Nanobody edits against a mycobacterial aminoglycoside phosphotransferase domain protein

The target is an aminoglycoside phosphotransferase domain-containing protein from Mycobacterium.

Target sequence: MGRRDVFIAADRAAWEERPFQSLPPGARVAPGSADGQRSVDLIKQLARLRKQTKSPNQLVHGDLYGTVLFAGAAAPGVTDITPYWRPASWAAGVVVVDALSWGDADDGLIERWDALPEWPQMLLRALMFRLAVHALHPRSTAEAFPGLARTAALVRLVL

Starting nanobody, numbered sequentially along the chain: QVQLVESGGGLVQAGASLRLSCAASGSTFSDRYHAMGWYRQAPGKQRELVAAIGRHRGYKNYADSVKGRFTISRDRAKNMVYLQMNSLKPEDTAVYYCNFRAVKGDEIEESWGQGTQVTVSS

The predicted pose of the binder on its target:
């Protein structure tokens, strides 16, 4: 599965009615690791916490995962960016999820921008997106999951 | 272990106000991000969120049924959380529980108070 296909599938998982109902040809949700399955299970749990959102979509920049997703010097170089048609607050949510999961961000960051439209629900979808990227990406490592799991607990506190 | 003690419940007439208080104690307050809040449970119904407030007071969340009537606040120096309930209605009758939630590793650690009864008569 190509790199863009992973991010397309992850975007769908975060936003479509049932996670992973619309996968590109050749995409696989469970790559055969316990870590990948934990990510899928967590996405399904989080999906039940979603509420309908009203924020308008716009073109948002997709160069997020090349500098943030794999935190630190070990991150794979990624210059092939898929733009997204999603709320601006969701794009901000992805940055916050990355900072909490793999950066040194203070946990209070989870609520610092709660004035953004539908912030808790955008954080939730951003987290689901990053979990899905981790579950589907052939080069993602097991070291990515603990930060995402911790961020999931933080997101649950503010829903 | 966080211990929570509610107070301020009682019997009031519709349209009245009450202020609930929750005193929190225990060693887990210091450095962990946490949320506190109020849930309520009426007879025959499931426990539902009423209001929640984050550690830094920026985050506040209200059930739709209480927006505009109830206000959650906290005093971090005193480890207190308050629920100001104005314009009370009979449907607000319930046991109100103080709730504490904090992240521990990748899990949520949760504590509940014993509950305080609020009864609103017509």
């Amino acid at each position: 599965m190509g790199r863009r296909d992973v991010f397309i599938a992850a975007d769908r998982a975060a936003w479509e009615e049932r996670p992973f109902q619309s996968l590109p040809p050749g995409a696989r949700v469970a790559p055969g690791s316990a870590d990948g399955q934990r990510s899928v299970d967590l996405i399904k749990q989080l999906a039940r916490l979603r509420k309908q959102t009203k924020s308008p979509n716009q073109l948002v920049h997709g160069d997020l995962y090349g500098t943030v997703l794999f935190a630190g010097a070990a991150a794979p170089g990624v210059t092939d960016i898929t733009p997204y048609w999603r709320p601006a607050s969701w794009a901000a949510g992805v940055v916050v999820v990355d900072a909490l999961s793999w950066g040194d961000a203070d946990d209070g960051l989870i609520e610092r921008w709660d004035a953004l439209p539908e912030w808790p629900q955008m954080l939730l979808r951003a987290l689901m997106f990053r979990l899905a990227v981790h579950a589907l990406h052939p080069r993602s490592t097991a070291e990515a999951f603990p930060g995402l799991a911790r961020t999931a607990a933080l997101v649950r506190l503010v829903l | 272990q966080v211990q929570l003690v509610e107070s301020g419940g009682g019997l009031v007439q519709a349209g009245a106000s009450l202020r609930l208080s929750c005193a929190a104690s225990g060693s887990t307050f210091s450095d962990r991000y946490h949320a506190m809040g109020w849930y309520r449970q009426a007879p025959g119904k499931q426990r539902e969120l009423v209001a929640a407030i984050g550690r830094h007071r920026g985050y506040k969340n209200y059930a739709d049924s209480v927006k505009g009537r109830f206000t959650i606040s906290r005093d971090r120096a005193k480890n207190m959380v308050y629920l100001q309930m104005n314009s009370l209605k009979p449907e607000d009758t319930a046991v109100y529980y103080c709730n504490f939630r904090a992240v521990k590793g990748d899990e949520i650690e949760e504590s509940w108070g014993q509950g305080t009864q609020v009864t609103v008569s017509s």

All structures and binding outcomes here are computed predictions, and none comes from an experiment.

1. H56Y changes a CDR2 histidine that lies against the target's Glu111 and hydrogen-bonds to it through the main chain. The modelled interface improves, and this design becomes the template. Tyr56 keeps both interactions and also reaches the target's Gly108, although the binder gives up hydrogen bonds from Tyr59 to Asp114 and from Arg101 to the Arg156 backbone. The contacts do not settle whether the gain comes from adding tyrosine or from removing histidine.

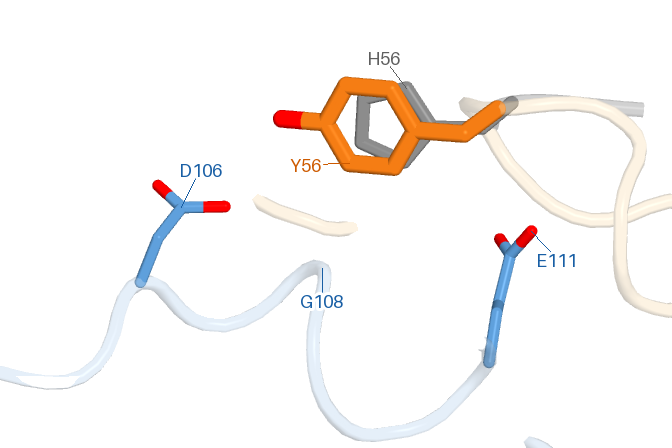
H56Y beside the target's Asp106, Gly108 and Glu111, with the old side chain in gray, the new one in orange and target residues in blue. These views use one predicted model apiece and draw its polar contacts as dashes; the discussion ignores those that don't recur across predictions.

2. V103N puts an amide in place of a CDR3 valine resting on the target's Ala153 and Leu154. The modelled interface deteriorates, so the valine stays. Asn103 touches the same two residues, while the binder's Ala35 loses contact with Leu157. This patch of helix is nonpolar, and an amide probably sheds water there without finding a hydrogen-bond partner in return.

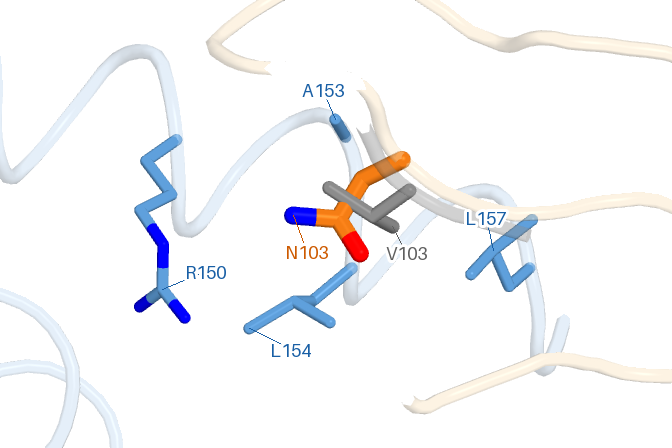
V103N with the target's Arg150, Ala153, Leu154 and Leu157.

3. Further along CDR3, Ile108 leans on the target's Arg156 and Leu157, and I108T makes it smaller and more polar. The result is a poorer modelled interface, and the edit is dropped. Thr108 holds Leu157 but no longer reaches Arg156, and the binder's Val103 gains a contact with Leu157 as Ala35 loses one. Threonine likely offers too little hydrocarbon to cover the leucine and the arginine's stem together.

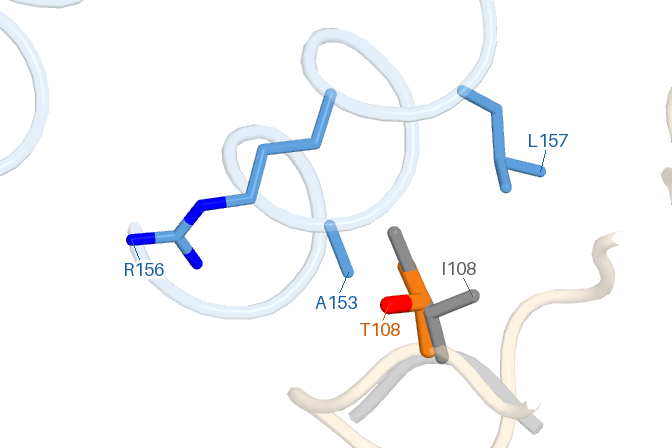
I108T with the target's Ala153, Arg156 and Leu157.

4. I108V trims just one carbon from the same isoleucine, which remains on the target's Arg156 and Leu157. Again the modelled interface deteriorates, and the template stands. Val108 keeps both partners and adds Ala153, and the binder's Val103 picks up Leu157, so lost contacts are not the explanation. Since valine is nonpolar too, the site seems sensitive to how well the side chain fills it.

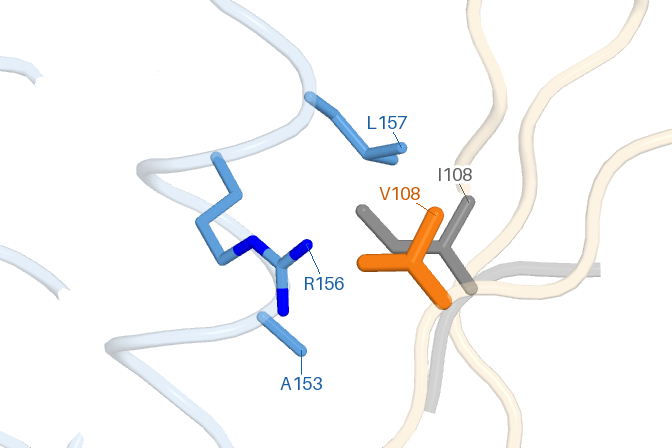
I108V against the target's Ala153, Arg156 and Leu157.

5. A102Y puts a large aromatic on CDR3, where the alanine only grazes the target's Leu157. The modelled interface improves, and the template now carries H56Y + A102Y. Tyr102 makes hardly more contact than alanine did. Elsewhere, the binder's Tyr59 settles against Leu159 and its Tyr33 leaves Leu154. The benefit is presumably indirect, perhaps through a steadier CDR3, but the contacts do not establish that.

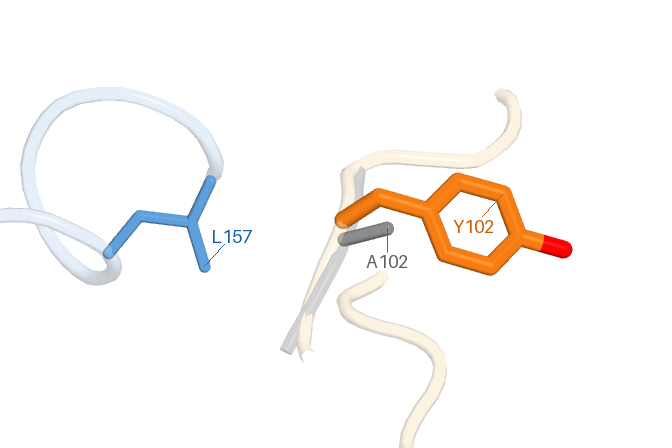
A102Y near the target's Leu157.

6. D106P replaces the binder's Asp106, a CDR3 residue in contact with the target's Ala149. The modelled interface is essentially unchanged, and the edit is not carried forward. Pro106 still meets Ala149 and adds a main-chain hydrogen bond to Arg156, while the binder's Ile108 reaches Ala153. Apparently the carboxylate is dispensable and the loop can accept a rigid residue, though the extra contacts bring no net gain.

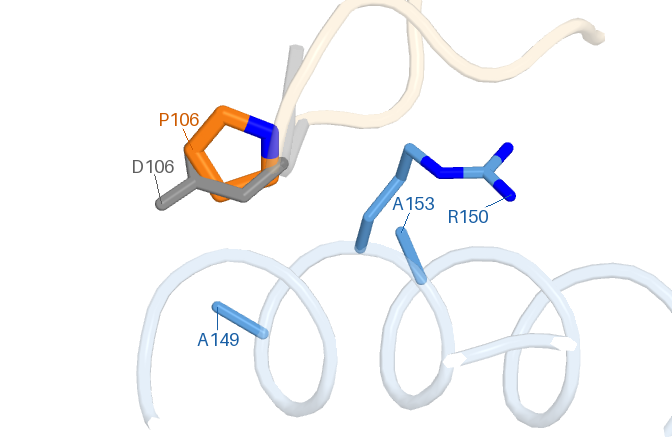
D106P with the target's Ala149, Arg150 and Ala153.

7. Y33M alters a CDR1 tyrosine that touches the target's Asp107, Gly108, Ile110, Glu111, Leu157 and Val158, and hydrogen-bonds to Glu111. The modelled interface deteriorates sharply, and tyrosine is retained. Met33 gains Leu154 but loses Gly108, Val158 and the hydrogen bond. In CDR2, Arg55 and Arg57 lose their main-chain bonds to Glu111, and Tyr56 comes off Gly108. The ring probably bridges the two target helices while its hydroxyl positions Glu111 for CDR2, and a flexible thioether cannot do both.

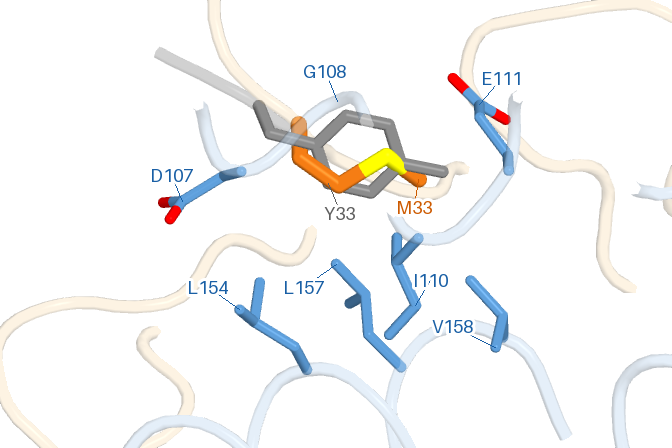
Y33M among the target's Asp107, Gly108, Ile110, Glu111, Leu154, Leu157 and Val158.

8. G54Q adds a side chain to a CDR2 glycine that has only marginal contact with the target's Glu111. The modelled interface deteriorates, leaving the template as it was. Gln54 reaches Val158, and the binder's Arg57 comes against Glu111 and forms a salt bridge with Asp114. However, the main chains of the binder's Arg55, Gly58 and Tyr59 all release Glu111. Glycine likely provides the room or backbone geometry that lets the loop wrap around this glutamate.

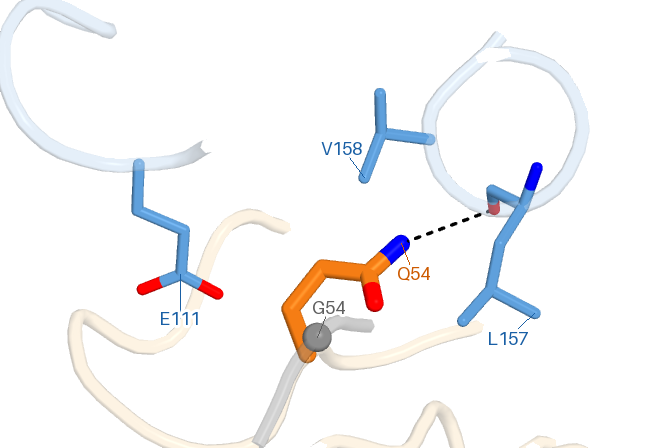
G54Q with the target's Glu111, Leu157 and Val158.

9. I108M tries an unbranched nonpolar side chain where the binder's isoleucine meets the target's Arg156 and Leu157. Here the modelled interface deteriorates, and isoleucine is kept. Met108 has the same partners, while the binder's Tyr59 trades its packing on Leu159 for a hydrogen bond to the Val158 backbone. Taken with threonine and valine, this suggests that the site prefers isoleucine's combination of bulk and branching, although the contacts alone do not show why.

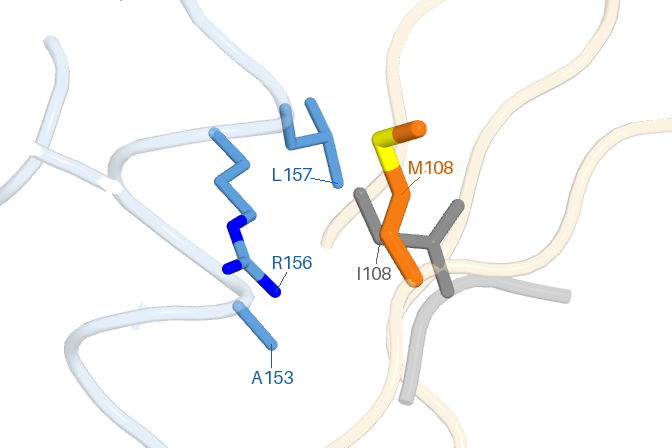
I108M beside the target's Ala153, Arg156 and Leu157.

10. R101M removes the charge from a CDR3 arginine that, in the template, just brushes the target's Leu157. The modelled interface holds steady, and the edit is not adopted. Met101 does pack against Leu157, a reasonable partner for its nonpolar chain. That contact seems too peripheral to matter, and the arginine's charge appears to contribute little.

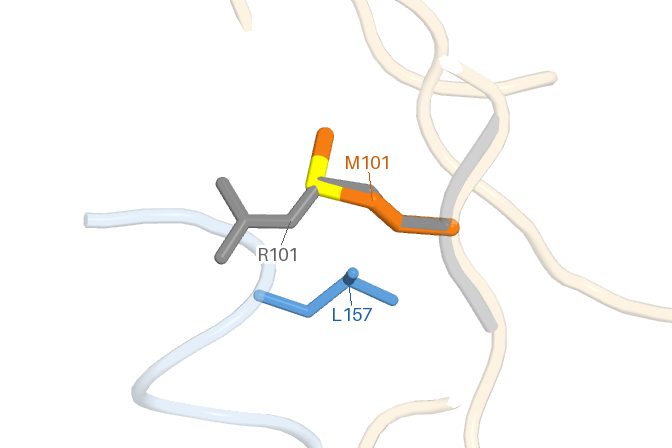
R101M next to the target's Leu157.

11. With V103Y, a phenol ring replaces the binder's valine on the target's Ala153 and Leu154. The modelled interface deteriorates, so the edit is set aside. Tyr103 leaves Ala153, spreads over Asp107, Arg150, Leu154 and Leu157, and hydrogen-bonds to Asp107. The binder's Tyr33 gains Leu154 and a main-chain bond to Asp107 but loses Gly108, and Tyr59 again exchanges Leu159 packing for a bond to Val158. The ring may crowd Tyr33 despite its added contacts. Together with the asparagine result, this points to a site for a compact nonpolar residue.

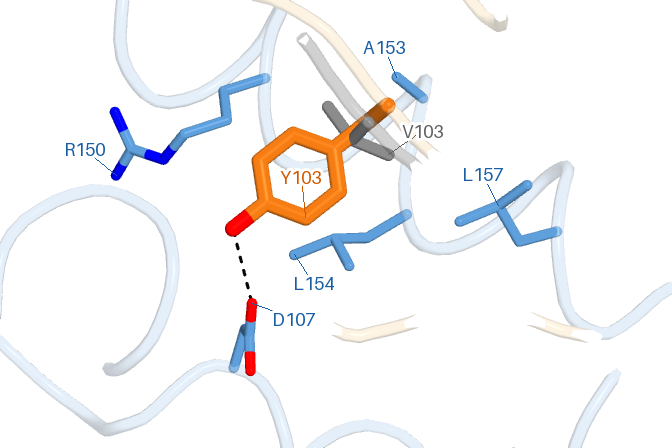
V103Y with the target's Asp107, Arg150, Ala153, Leu154 and Leu157.

12. Y102F takes the hydroxyl off the binder's Tyr102, which scarcely touches the target's Leu157. There is no appreciable change in the modelled interface, and the template keeps tyrosine. Phe102 is just as loosely associated with Leu157. Whatever tyrosine offers over alanine here probably comes from the ring or its bulk, since the hydroxyl can go.

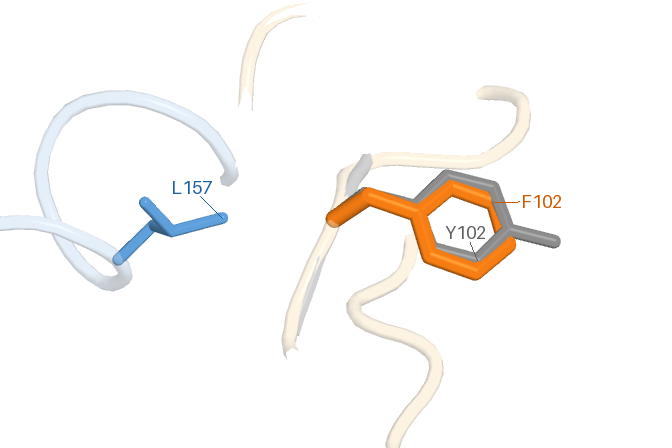
Y102F near the target's Leu157.

13. Y56N shrinks the CDR2 tyrosine that covers the target's Gly108 and Glu111 and bonds to Glu111 through its main chain. The modelled interface comes out about the same, and Tyr56 remains. Asn56 loses Gly108 but preserves both interactions with Glu111, while the binder's Arg55 gains a salt bridge to the target's Asp106. A ring is therefore not required. The main-chain bond may be what matters most, or the salt bridge may offset the lost packing.

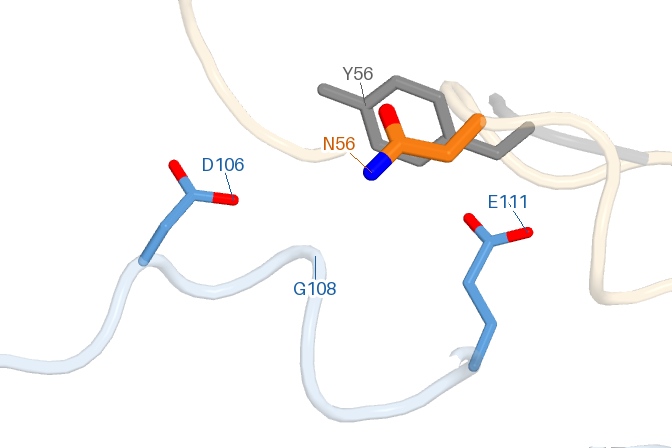
Y56N with the target's Asp106, Gly108 and Glu111.

14. Y59I changes a CDR2 tyrosine that lies against the target's Glu111, Val158 and Leu159, with its main chain bonded to Glu111 and its hydroxyl to the Leu159 backbone. The modelled interface neither improves nor deteriorates, and the template is unchanged. Ile59 keeps Glu111, including the main-chain bond, and Val158, but exchanges Leu159 for Trp119. Nonpolar packing on the tryptophan plausibly makes up for what is lost at the end of the target chain.

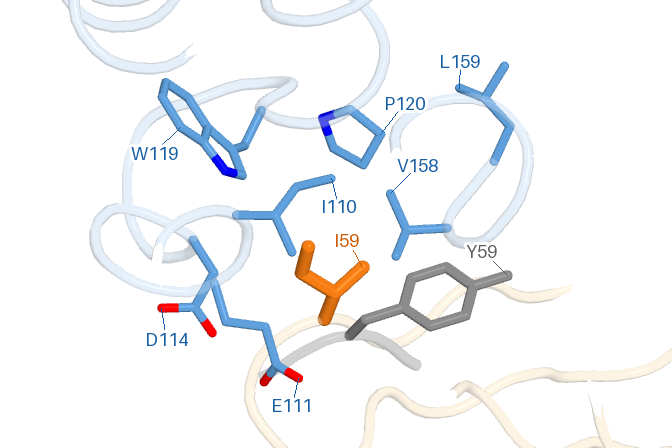
Y59I among the target's Ile110, Glu111, Asp114, Trp119, Pro120, Val158 and Leu159.

15. G54E puts a carboxylate on the CDR2 glycine at the fringe of the target's Glu111. The modelled interface deteriorates severely, and glycine stays. The complex cannot be placed with confidence, so there are no new contacts to interpret. Glutamate probably brings the same crowding as glutamine, compounded by repulsion from Glu111.

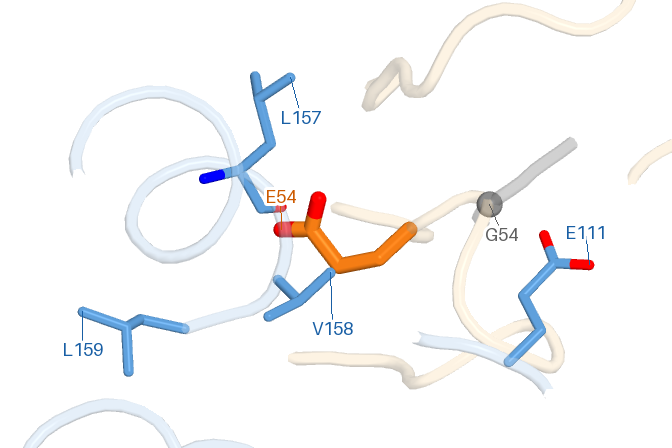
G54E with the target's Glu111, Leu157, Val158 and Leu159.

16. G58S gives a small side chain to another CDR2 glycine, whose main chain hydrogen-bonds to the target's Glu111. The modelled interface is much as before, and the edit is not taken up. Ser58 preserves the bond and also packs against Glu111, while the binder's Tyr59 moves its contact from Leu159 to Asp114. The loop seems to have room for a small neutral group here.

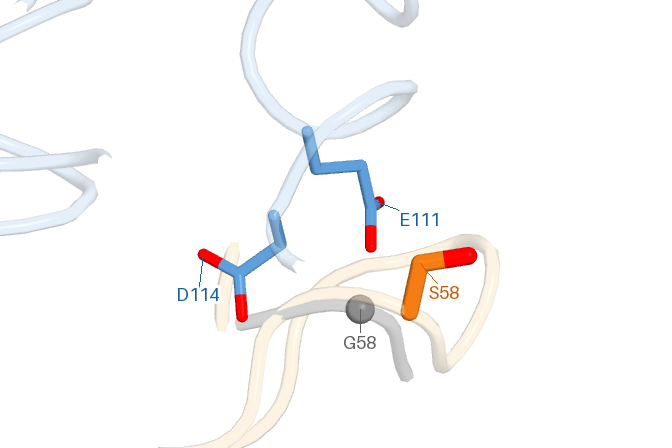
G58S beside the target's Glu111 and Asp114.

17. G58D places an aspartate at that same glycine, still bonded through its main chain to the target's Glu111. This time the modelled interface deteriorates, and the template is kept. Asp58 loses the bond and is nearly out of contact with Glu111. The binder's Tyr59 loses its own main-chain bond to Glu111 and its packing on Leu159, gaining a bond to the Val158 backbone. Because serine is tolerated, repulsion from Glu111 and nearby Asp114 is the likely cause, though greater size may contribute.

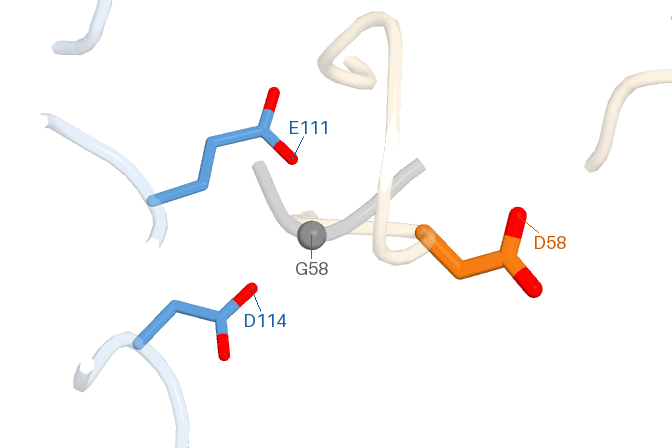
G58D beside the target's Glu111 and Asp114.

18. Y33K substitutes lysine for the CDR1 tyrosine that spans the target's Asp107, Gly108, Ile110, Glu111, Leu157 and Val158 and hydrogen-bonds to Glu111. The modelled interface deteriorates drastically, so Tyr33 is retained. No reliable binding arrangement emerges. Although lysine could in principle pair with Asp107 or Glu111, it lacks the ring and hydroxyl, as methionine does, and would probably bury a charge among nonpolar residues.

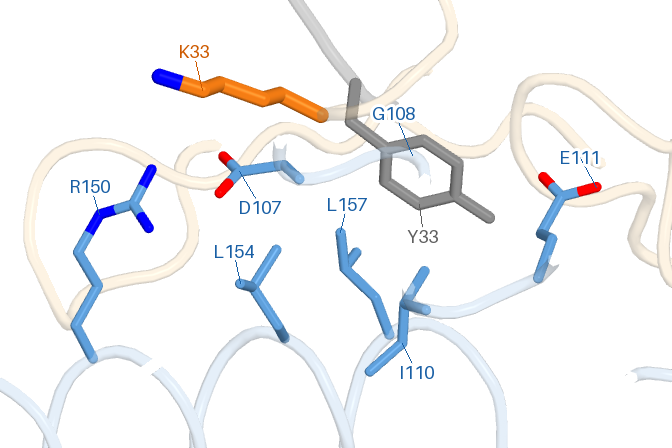
Y33K laid onto the template's pose, with the target's Asp107, Gly108, Ile110, Glu111, Arg150, Leu154 and Leu157.

The best design overall carries H56Y + A102Y. Its modelled interface is much better than that of the starting nanobody and is predicted with confidence.

Final sequence: QVQLVESGGGLVQAGASLRLSCAASGSTFSDRYHAMGWYRQAPGKQRELVAAIGRYRGYKNYADSVKGRFTISRDRAKNMVYLQMNSLKPEDTAVYYCNFRYVKGDEIEESWGQGTQVTVSS

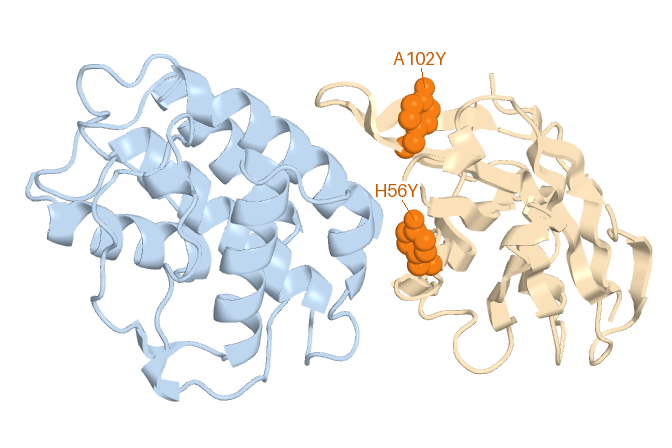
The whole final complex, with the target in pale blue, the binder in pale orange and the side chains that differ from the start as orange spheres.

Against this target, the predictions favor a binder built around Tyr33, with its ring between the helices bearing the target's Ile110 and Leu157 and its hydroxyl on Glu111. The binder's main chain from Arg55 to Tyr59 should wrap around that same glutamate. This works best with glycine at 54 and glycine or serine at 58, while 56 accepts tyrosine or asparagine and 59 accepts tyrosine or isoleucine. The binder's Asn61, never varied, adds a hydrogen bond to the Leu159 backbone.

In CDR3, the predictions favor fitted nonpolar side chains: valine at 103 on the target's Ala153 and Leu154, and isoleucine at 108 on Arg156 and Leu157. An aromatic at binder position 102 helps despite making little direct contact, and positions 101 and 106 tolerate the uncharged replacements tried. The changes to avoid are flexible chains in place of Tyr33, bulk at 54, acidic residues at 54 or 58, a polar or oversized residue at 103, and a shorter or unbranched one at 108. Extra contacts are not expected to help if they loosen the hold of Tyr33 and CDR2 on the target's Glu111.